# Mutations in a nanobody against the exodeoxyribonuclease V alpha subunit

The nanobody covered a surface of β-strands and adjoining loops on the exodeoxyribonuclease V alpha subunit from Pseudomonadota. The strands presented aromatic and aliphatic side chains among basic and polar ones, and the loops added serines and a glutamine. Nothing described here was made or assayed, so all structures and outcomes are computed.

Target sequence: MKTSSNLPHNTDHPQEKLQGSVERVTFHSESSGFCVLRVKVKGQRELITVIGSAASATAGEYIDCLGFWVNDRQHGQQFKTVSIKIVPPTTAKAV

Starting nanobody: EVQLVESGGGLVQAGGSLRLSCVASGITIESTLLAWYRQPPGNERDWVATIYESFIDYADSVKGRFTVSRDNAKNTLYLQMNSLEPEDTATYYCWDAFSEIWGQGTLVTVSS

Backbone model:
């Protein structure tokens, strides 16, 4: 019994990187780690909404995210993450 | 323009139930993160419940008593509150995380 599906999935897109400073923690669930952050990203006029999971989330931290962009007509461009990593202070300007 | 309008608050006896409604306009509730918060008299706003896609979570103080849900056809978020206690007395607010818009609130008073 062999069946196969060739239907594309959203997860077929290459993952991308996003770095920026957390301007605001809009929501953070301590139990699940689920969070919504507003992130200032170089080259972007507006704050970027970053959606993901992190054990802690604090305004002022610099983060390095892996994930992908999602276009939301009502809320603009968002970045859904696979991972969120806090960048140590000595590497915050690494580009 | 995003608007959220809560309703369904009122006076209820301890042990009773209420269902709060939050009617949204300017957004589709399926595509955003919605939450209920409450502000007890003289206190800060406290998180109550969140719904986003298939993710649902509750504050420990309301787990098992409160249920959040959506009716996509009516673009309405609900909070079913059962087994109400005097400590649940608060103004309840609906909130959209992505637009950061608050509703104006609906008062719930639980008498003993």
């Amino acid at each position: 019994m062999k069946t196969s599906s060739n239907l594309p999935h959203n997860t077929d897109h290459p993952q991308e990187k996003l770095q920026g400073s957390v301007e605001r923690v809009t929501f953070h669930s301590e139990s699940s780690g689920f969070c919504v952050l507003r992130v200032k990203v170089k080259g972007q006029r507006e704050l970027i909404t970053v959606i993901g999971s992190a054990a802690s989330a604090t305004a002022g931290e610099y983060i390095d995210c892996l994930g992908f962009w999602v276009n939301d007509r009502q809320h603009g461009q968002q970045f859904k993450t696979v991972s969120i990593k806090i960048v140590p202070p000595t590497t915050a300007k690494a580009v | 323009e995003v608007q959220l309008v809560e309703s369904g608050g009122g006076l209820v006896q301890a042990g009773g139930s209420l269902r709060l409604s939050c009617v949204a306009s300017g957004i589709t509730i399926e595509s955003t993160l919605l939450a209920w918060y409450r502000q007890p008299p003289g206190n800060e706003r406290d998180w109550v419940a969140t719904i986003y896609e298939s993710f649902i979570d509750y504050a420990d103080s309301v787990k098992g008593r409160f249920t959040v849900s959506r009716d996509n056809a009516k673009n309405t978020l609900y909070l079913q509150m059962n087994s109400l206690e005097p400590e649940d007395t608060a103004t309840y607010y609906c909130w959209d995380a992505f637009s950061e818009i608050w509703g104006q609130g609906t008062l719930v008073t639980v008498s003993s």

Numbering is sequential along each chain and follows no antibody scheme. Every mutation was in the binder, and each step was compared with its parent, the best design up to that point.

## 1. Positions 53 and 98

Glutamate 53 to proline was paired with phenylalanine 98 to threonine. In CDR2, Glu53 had formed a salt bridge with target Lys80; in CDR3, Phe98 had rested against target Val36, Ile51, His75 and Gln78. Predicted affinity was far lower, and both mutations were dropped. The complex could not be modelled reliably. Losing either the charge or the ring could have been responsible.

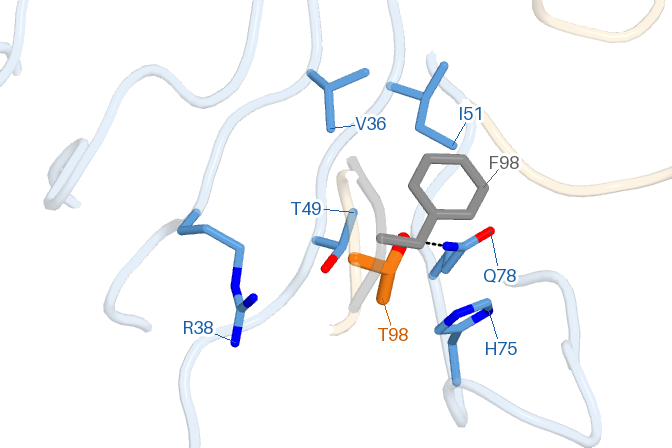
Phenylalanine 98 to threonine near target Val36, Ile51, His75 and Gln78, with the old side chain gray, the new one orange and target residues blue. In every panel, a dashed line is a polar contact in that particular model; the text counts only contacts that most of the models share.

## 2. Position 98

The only mutation was phenylalanine 98 to tyrosine, which added a hydroxyl to the ring lying against target Val36, Ile51, His75 and Gln78. The variant was predicted to bind much worse and was discarded. Its placement was uncertain, but the result suggested that this partly hydrophobic site accommodated the polar addition poorly.

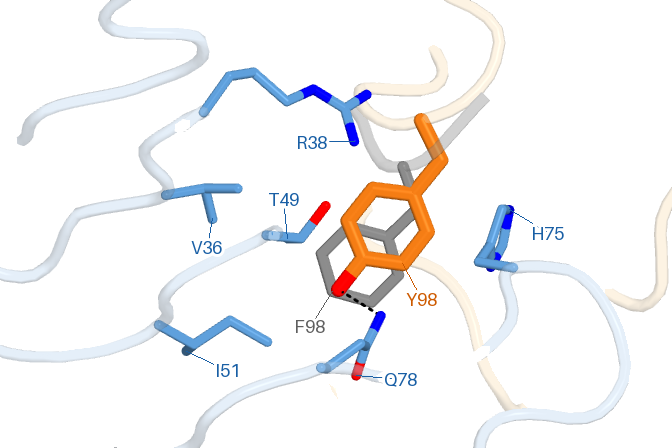
Phenylalanine 98 to tyrosine beside target Val36, Ile51, His75 and Gln78.

## 3. Position 27

Isoleucine 27 to glycine removed a CDR1 side chain that had leaned on target Gln74. The modelled interaction got stronger, and this design became the parent. Gly27 only grazed Gln74, while binder Ser31 gained a hydrogen bond to target Asp72. Glycine's flexibility may have let CDR1 settle better against this polar region.

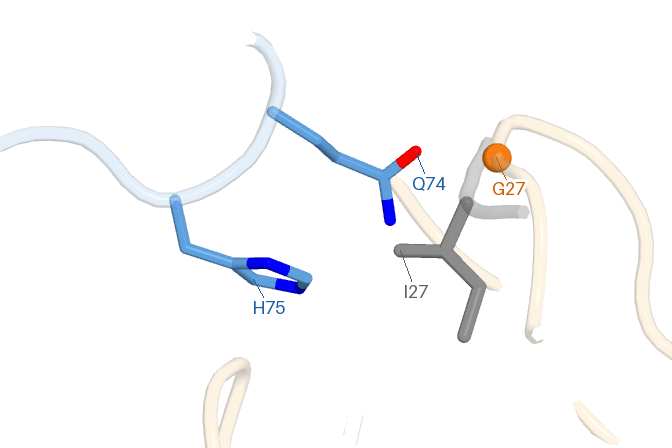
Isoleucine 27 to glycine near target Gln74 and His75.

## 4. Positions 33 and 99

This step combined leucine 33 to phenylalanine with serine 99 to isoleucine. Leu33 had contacted target Phe27 and Phe34, whereas Ser99 had only brushed target His75. The pair was predicted to improve binding and was carried forward.

Phe33 kept both aromatic partners and reached target Val36, plausibly filling the hydrophobic patch more completely; Ile99 remained marginal. CDR3 also exchanged partners: binder Trp95 and Ala97 gained hydrogen bonds to target Thr26, and the backbone bonds from binder residues 97 and 98 to target Arg38 disappeared. The two mutations' contributions could not be separated here.

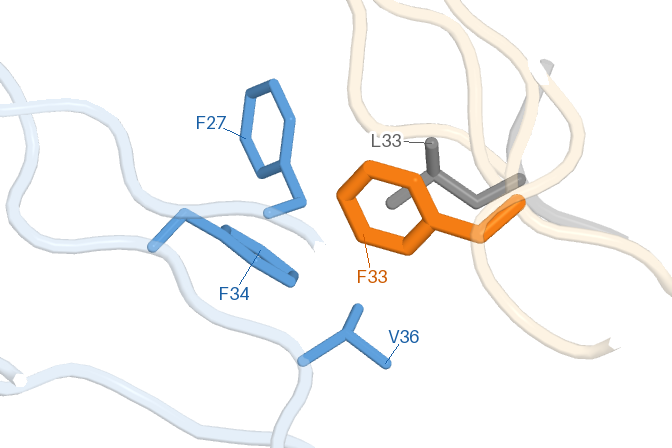
Leucine 33 to phenylalanine among target Phe27, Phe34 and Val36.

## 5. Positions 31 and 32

Serine 31 to glutamine and threonine 32 to phenylalanine enlarged adjacent CDR1 residues. Binder Ser31 had hydrogen-bonded to target Asp72, and Thr32 had lain at the edge of target His75. Predicted affinity fell sharply, so the parent stood. Phe32 made fuller contact with His75, but Gln31 lost the Asp72 bond, and CDR3 lost its bonds to target Thr26. The added bulk may have displaced both loops.

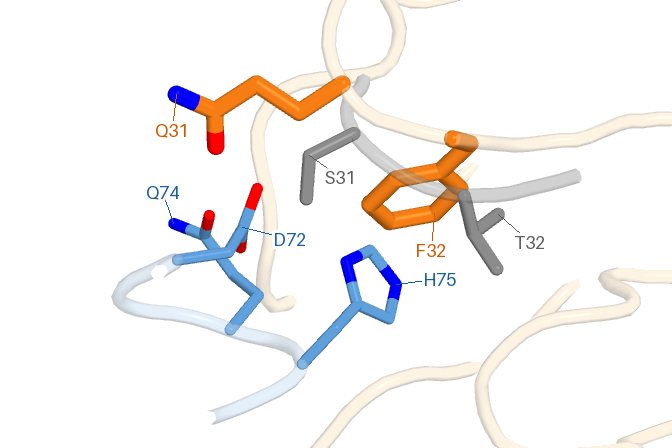
Serine 31 to glutamine and threonine 32 to phenylalanine near target Asp72, Gln74 and His75.

## 6. Position 98

Phenylalanine 98 to tyrosine was applied to the step 4 design, in which the ring touched target Thr49 as well as Val36, Ile51, His75 and Gln78. It was predicted to impair binding severely and was rejected. No dependable binding geometry emerged, so the intervening mutations had apparently not made the hydroxyl acceptable.

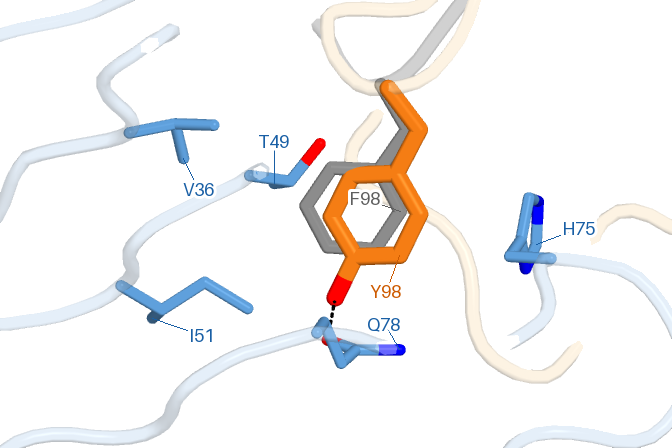
Phenylalanine 98 to tyrosine among target Val36, Thr49, Ile51, His75 and Gln78.

## 7. Positions 33 and 97

Phenylalanine 33 to leucine, a reversion, accompanied alanine 97 to leucine. Phe33 had spanned target Phe27, Phe34 and Val36; Ala97 had sat against target Thr26 and Val36, its backbone bonded to Thr26. The modelled interaction became much weaker, and neither was kept. Leu33 touched only Val36, while Leu97 reached target Phe27 and moved its backbone bond to target Arg38. Because Leu33 had contacted both target rings in the starting design, the larger residue 97 may have shifted the interface.

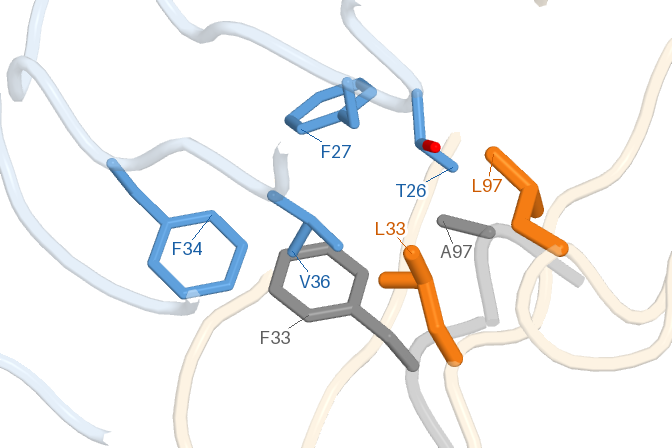
Alanine 97 to leucine and phenylalanine 33 to leucine near target Thr26, Phe27, Phe34 and Val36.

## 8. Positions 55 and 57

CDR2 received phenylalanine 55 to tyrosine and aspartate 57 to glutamate. In the parent, Phe55 lay against target Phe34, and Asp57 made only glancing contact with target Ser29, Ser31 and Ser32. Predicted affinity was higher, making this the new parent. Tyr55 contacted both target Phe27 and Phe34, and Glu57 hydrogen-bonded to target Ser29 and Ser32. Broader aromatic contact, the longer reach of glutamate, or both could explain the gain.

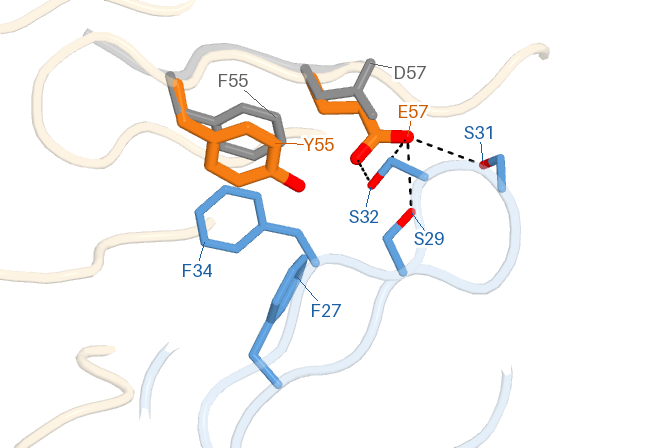
Aspartate 57 to glutamate and phenylalanine 55 to tyrosine near target Phe27, Ser29, Ser32 and Phe34.

## 9. Positions 52 and 57

Tyrosine 52 to asparagine was combined with glutamate 57 to threonine. Tyr52 had touched target Ile51 and hydrogen-bonded to target Lys80, and Glu57 had bonded to target Ser29 and Ser32. The design was predicted to bind far worse and was set aside. Its position on the target was unresolved, although both replacements were probably too short to preserve the old contacts.

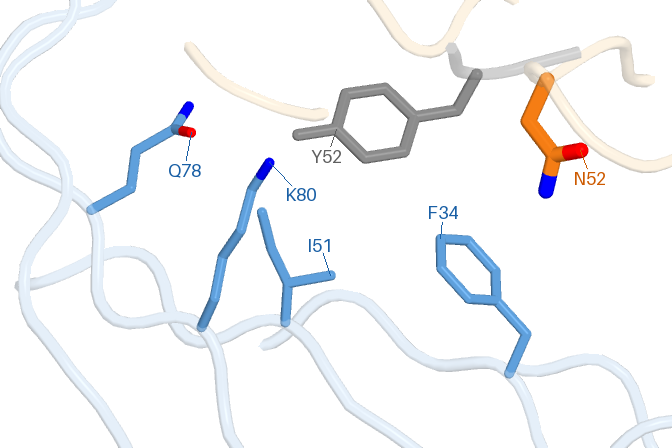
Tyrosine 52 to asparagine near target Phe34, Ile51, Gln78 and Lys80.

## 10. Positions 50 and 98

Threonine 50 to serine removed a methyl group from a residue touching target Phe27, and phenylalanine 98 to glycine removed the ring from the site around target Ile51. A large drop in predicted affinity left the parent in place. Ser50 scarcely reached Phe27, and Gly98 offered only a backbone hydrogen bond to target Thr49. Binder Tyr52 also lost its bond to target Lys80. The lost nonpolar contact was the likely cost.

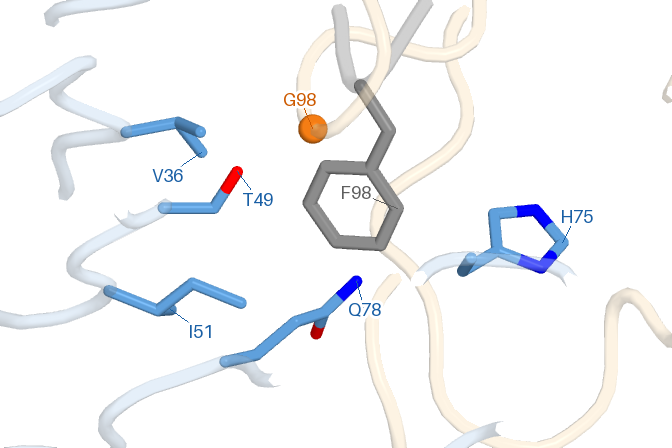
Phenylalanine 98 to glycine among target Val36, Thr49, Ile51, His75 and Gln78.

## 11. Positions 28 and 95

The mutations were threonine 28 to tyrosine and tryptophan 95 to leucine. The Thr28 backbone had bonded to target Gln74; Trp95 had rested on target Thr26 and hydrogen-bonded to its backbone. Together they were predicted to impair binding greatly and were not retained. Tyr28 preserved the backbone bond, but Leu95, lacking the indole NH, lost its bond and most of its contact. Binder Ala97 also lost its Thr26 bond, pointing tentatively to position 95.

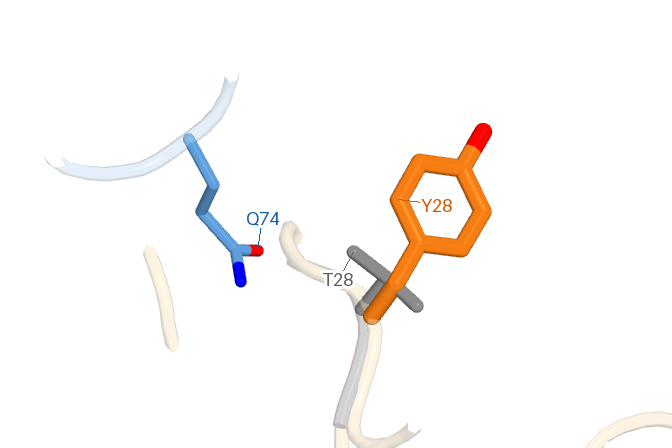
Threonine 28 to tyrosine beside target Gln74.

## 12. Positions 55 and 97

Tyrosine 55 to valine altered a contact with target Phe27 and Phe34, and alanine 97 to asparagine altered one with target Thr26 and Val36. The modelled interaction weakened greatly, and the parent was kept. Val55 touched only Phe34. Asn97 hydrogen-bonded to target Thr26 and Arg38 but left Val36, and binder Trp95 lost its Thr26 bond. The new polar contacts apparently did not offset these losses.

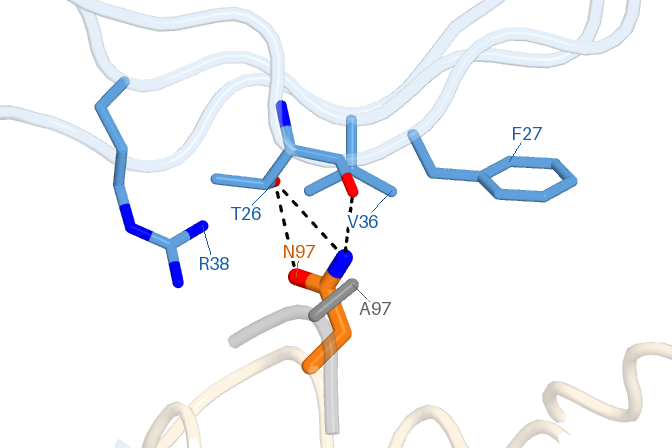
Alanine 97 to asparagine near target Thr26, Phe27, Val36 and Arg38.

## 13. Positions 99 and 100

Isoleucine 99 to arginine was tested with glutamate 100 to proline. Ile99 had skimmed target His75, while Glu100 had formed salt bridges with target Arg24 and Arg38. Predicted affinity was much lower, and both were abandoned. Arg99 hydrogen-bonded to target Gln74, but Pro100 could make neither salt bridge. Removing an acid and adding a base probably suited this arginine-bearing surface poorly.

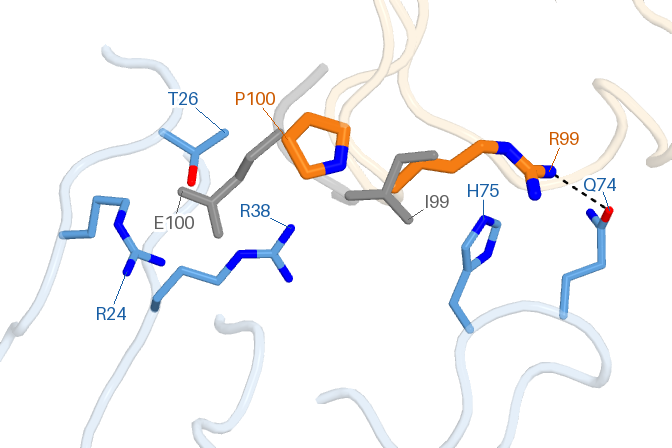
Glutamate 100 to proline and isoleucine 99 to arginine near target Arg24, Arg38, Gln74 and His75.

## 14. Position 99

Isoleucine 99 to threonine changed a residue with only slight contact to target His75. The variant was predicted to bind worse and was dropped. Thr99 was equally peripheral, so direct contacts did not explain the loss. However, CDR3 traded its bonds to target Thr26 for backbone bonds to target Arg38, reversing the exchange of step 4. Isoleucine may have acted through the loop's conformation.

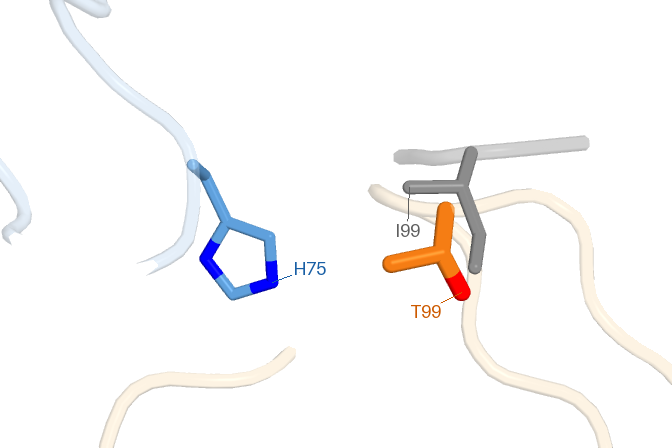
Isoleucine 99 to threonine beside target His75.

## 15. Position 98

Phenylalanine 98 to tyrosine was introduced into the step 8 design, where the ring met target Val36, Thr49, Ile51, His75 and Gln78. The modelled interaction was far weaker, and the mutation was rejected. This time the ring could be placed: it gained a hydrogen bond to Gln78 but lost Val36. That bond may not have repaid the cost of accommodating a hydroxyl.

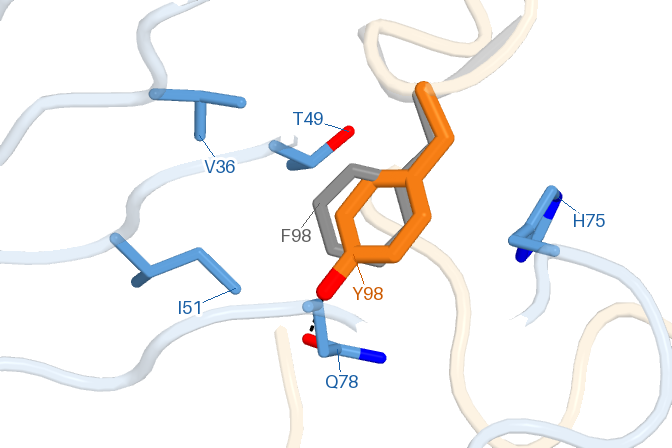
Phenylalanine 98 to tyrosine with target Val36, Thr49, Ile51, His75 and Gln78.

## 16. Position 33

Phenylalanine 33 to isoleucine replaced the ring contacting target Phe27, Phe34 and Val36. This single mutation was predicted to impair binding substantially and was not adopted. Ile33 retained Phe34 and Val36 but missed Phe27, and binder Trp95 no longer lay closely against target Thr26. A branched aliphatic side chain seemed unable to span the whole patch.

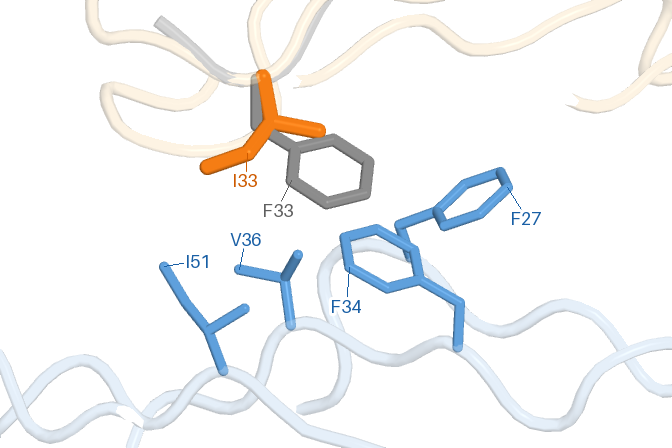
Phenylalanine 33 to isoleucine near target Phe27, Phe34, Val36 and Ile51.

## 17. Positions 27 and 52

Glycine 27 to alanine came with tyrosine 52 to aspartate. Binder Gly27 had grazed target Gln74, and Tyr52 had engaged target Ile51 and Lys80. Predicted affinity dropped steeply, leaving the parent unchanged. Asp52 lost both partners and formed no salt bridge with the lysine, probably for lack of reach. Binder Ala27 stayed marginal, but binder Ser31 lost its bond to target Asp72, so CDR1 may also have contributed.

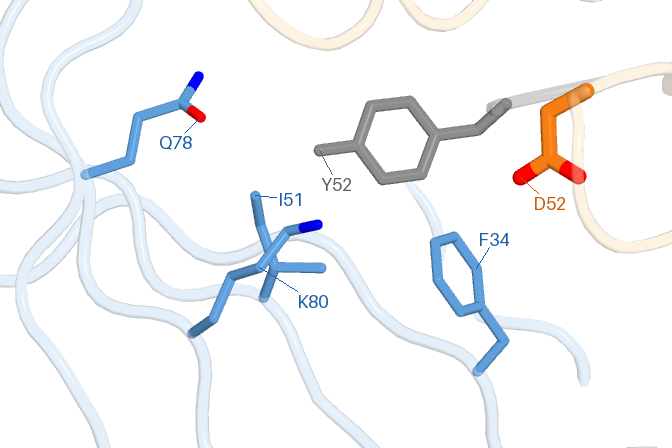
Tyrosine 52 to aspartate near target Phe34, Ile51, Gln78 and Lys80.

## 18. Positions 57 and 98

Glutamate 57 to aspartate shortened the partner of target Ser29 and Ser32, and phenylalanine 98 to methionine replaced the ring lying between target Val36, Thr49, Ile51, His75 and Gln78. The pair was predicted to bind far worse and was discarded. Asp57 lost both hydrogen bonds, and Met98 retained only Ile51 and His75, suggesting that hydrophobicity alone did not substitute for the ring's shape.

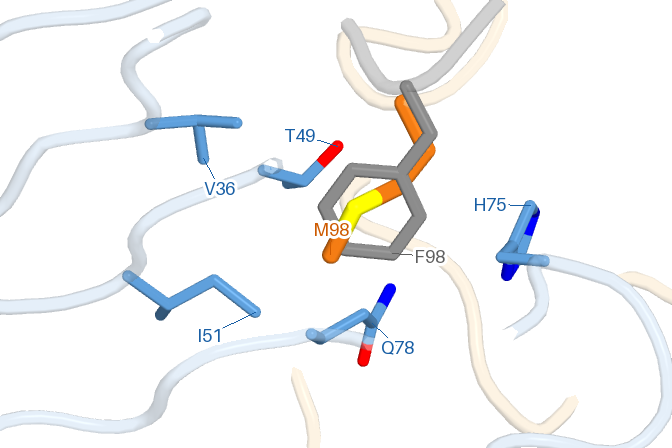
Phenylalanine 98 to methionine among target Val36, Thr49, Ile51, His75 and Gln78.

## What the predictions favor

The best design came from step 8 and differed from the start by Gly27, Phe33, Tyr55, Glu57 and Ile99. It was predicted to bind far better than the starting nanobody, with a confidently modelled interface.

Final nanobody: EVQLVESGGGLVQAGGSLRLSCVASGGTIESTFLAWYRQPPGNERDWVATIYESYIEYADSVKGRFTVSRDNAKNTLYLQMNSLEPEDTATYYCWDAFIEIWGQGTLVTVSS

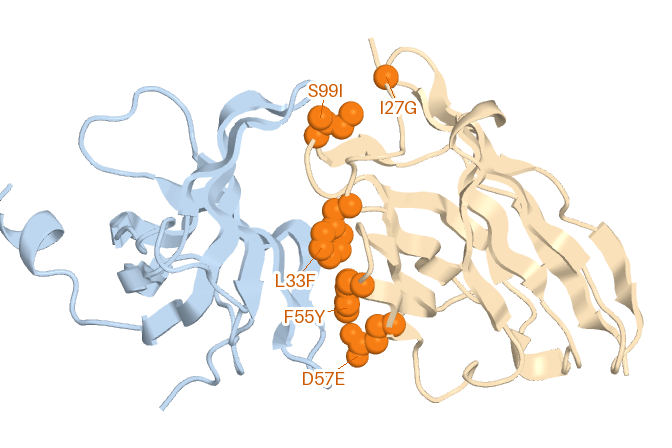
The final complex, with the target pale blue, the binder pale orange and side chains that differ from the start as orange spheres.

The predictions favored aromatic coverage of the target's strands. The clearest cases were binder Phe33, across target Phe27, Phe34 and Val36, and binder Phe98, in the site around target Ile51. Binder Trp47, Thr50 and Tyr55 also covered target Phe27, while binder Tyr52 linked target Ile51 and Lys80.

Around this core, the favored design placed acids opposite basic residues and serines: binder Glu100 at target Arg24 and Arg38, Glu53 at target Lys80, and Glu57 at target Ser29 and Ser32. Binder Trp95 and a small Ala97 held target Thr26, possibly aided by Ile99. In CDR1, glycine was preferred to isoleucine at 27, and small polar residues at 31 and 32 bonded to target Asp72 and Gln74. Much of this evidence came from paired mutations, leaving individual contributions uncertain.

The predictions argued most directly against tyrosine at binder position 98, isoleucine at 33 and threonine at 99. More tentatively, they disfavored shrinking the other aromatics, removing the acids, or adding bulk at 31, 32 and 97, even when a new contact or hydrogen bond appeared in exchange.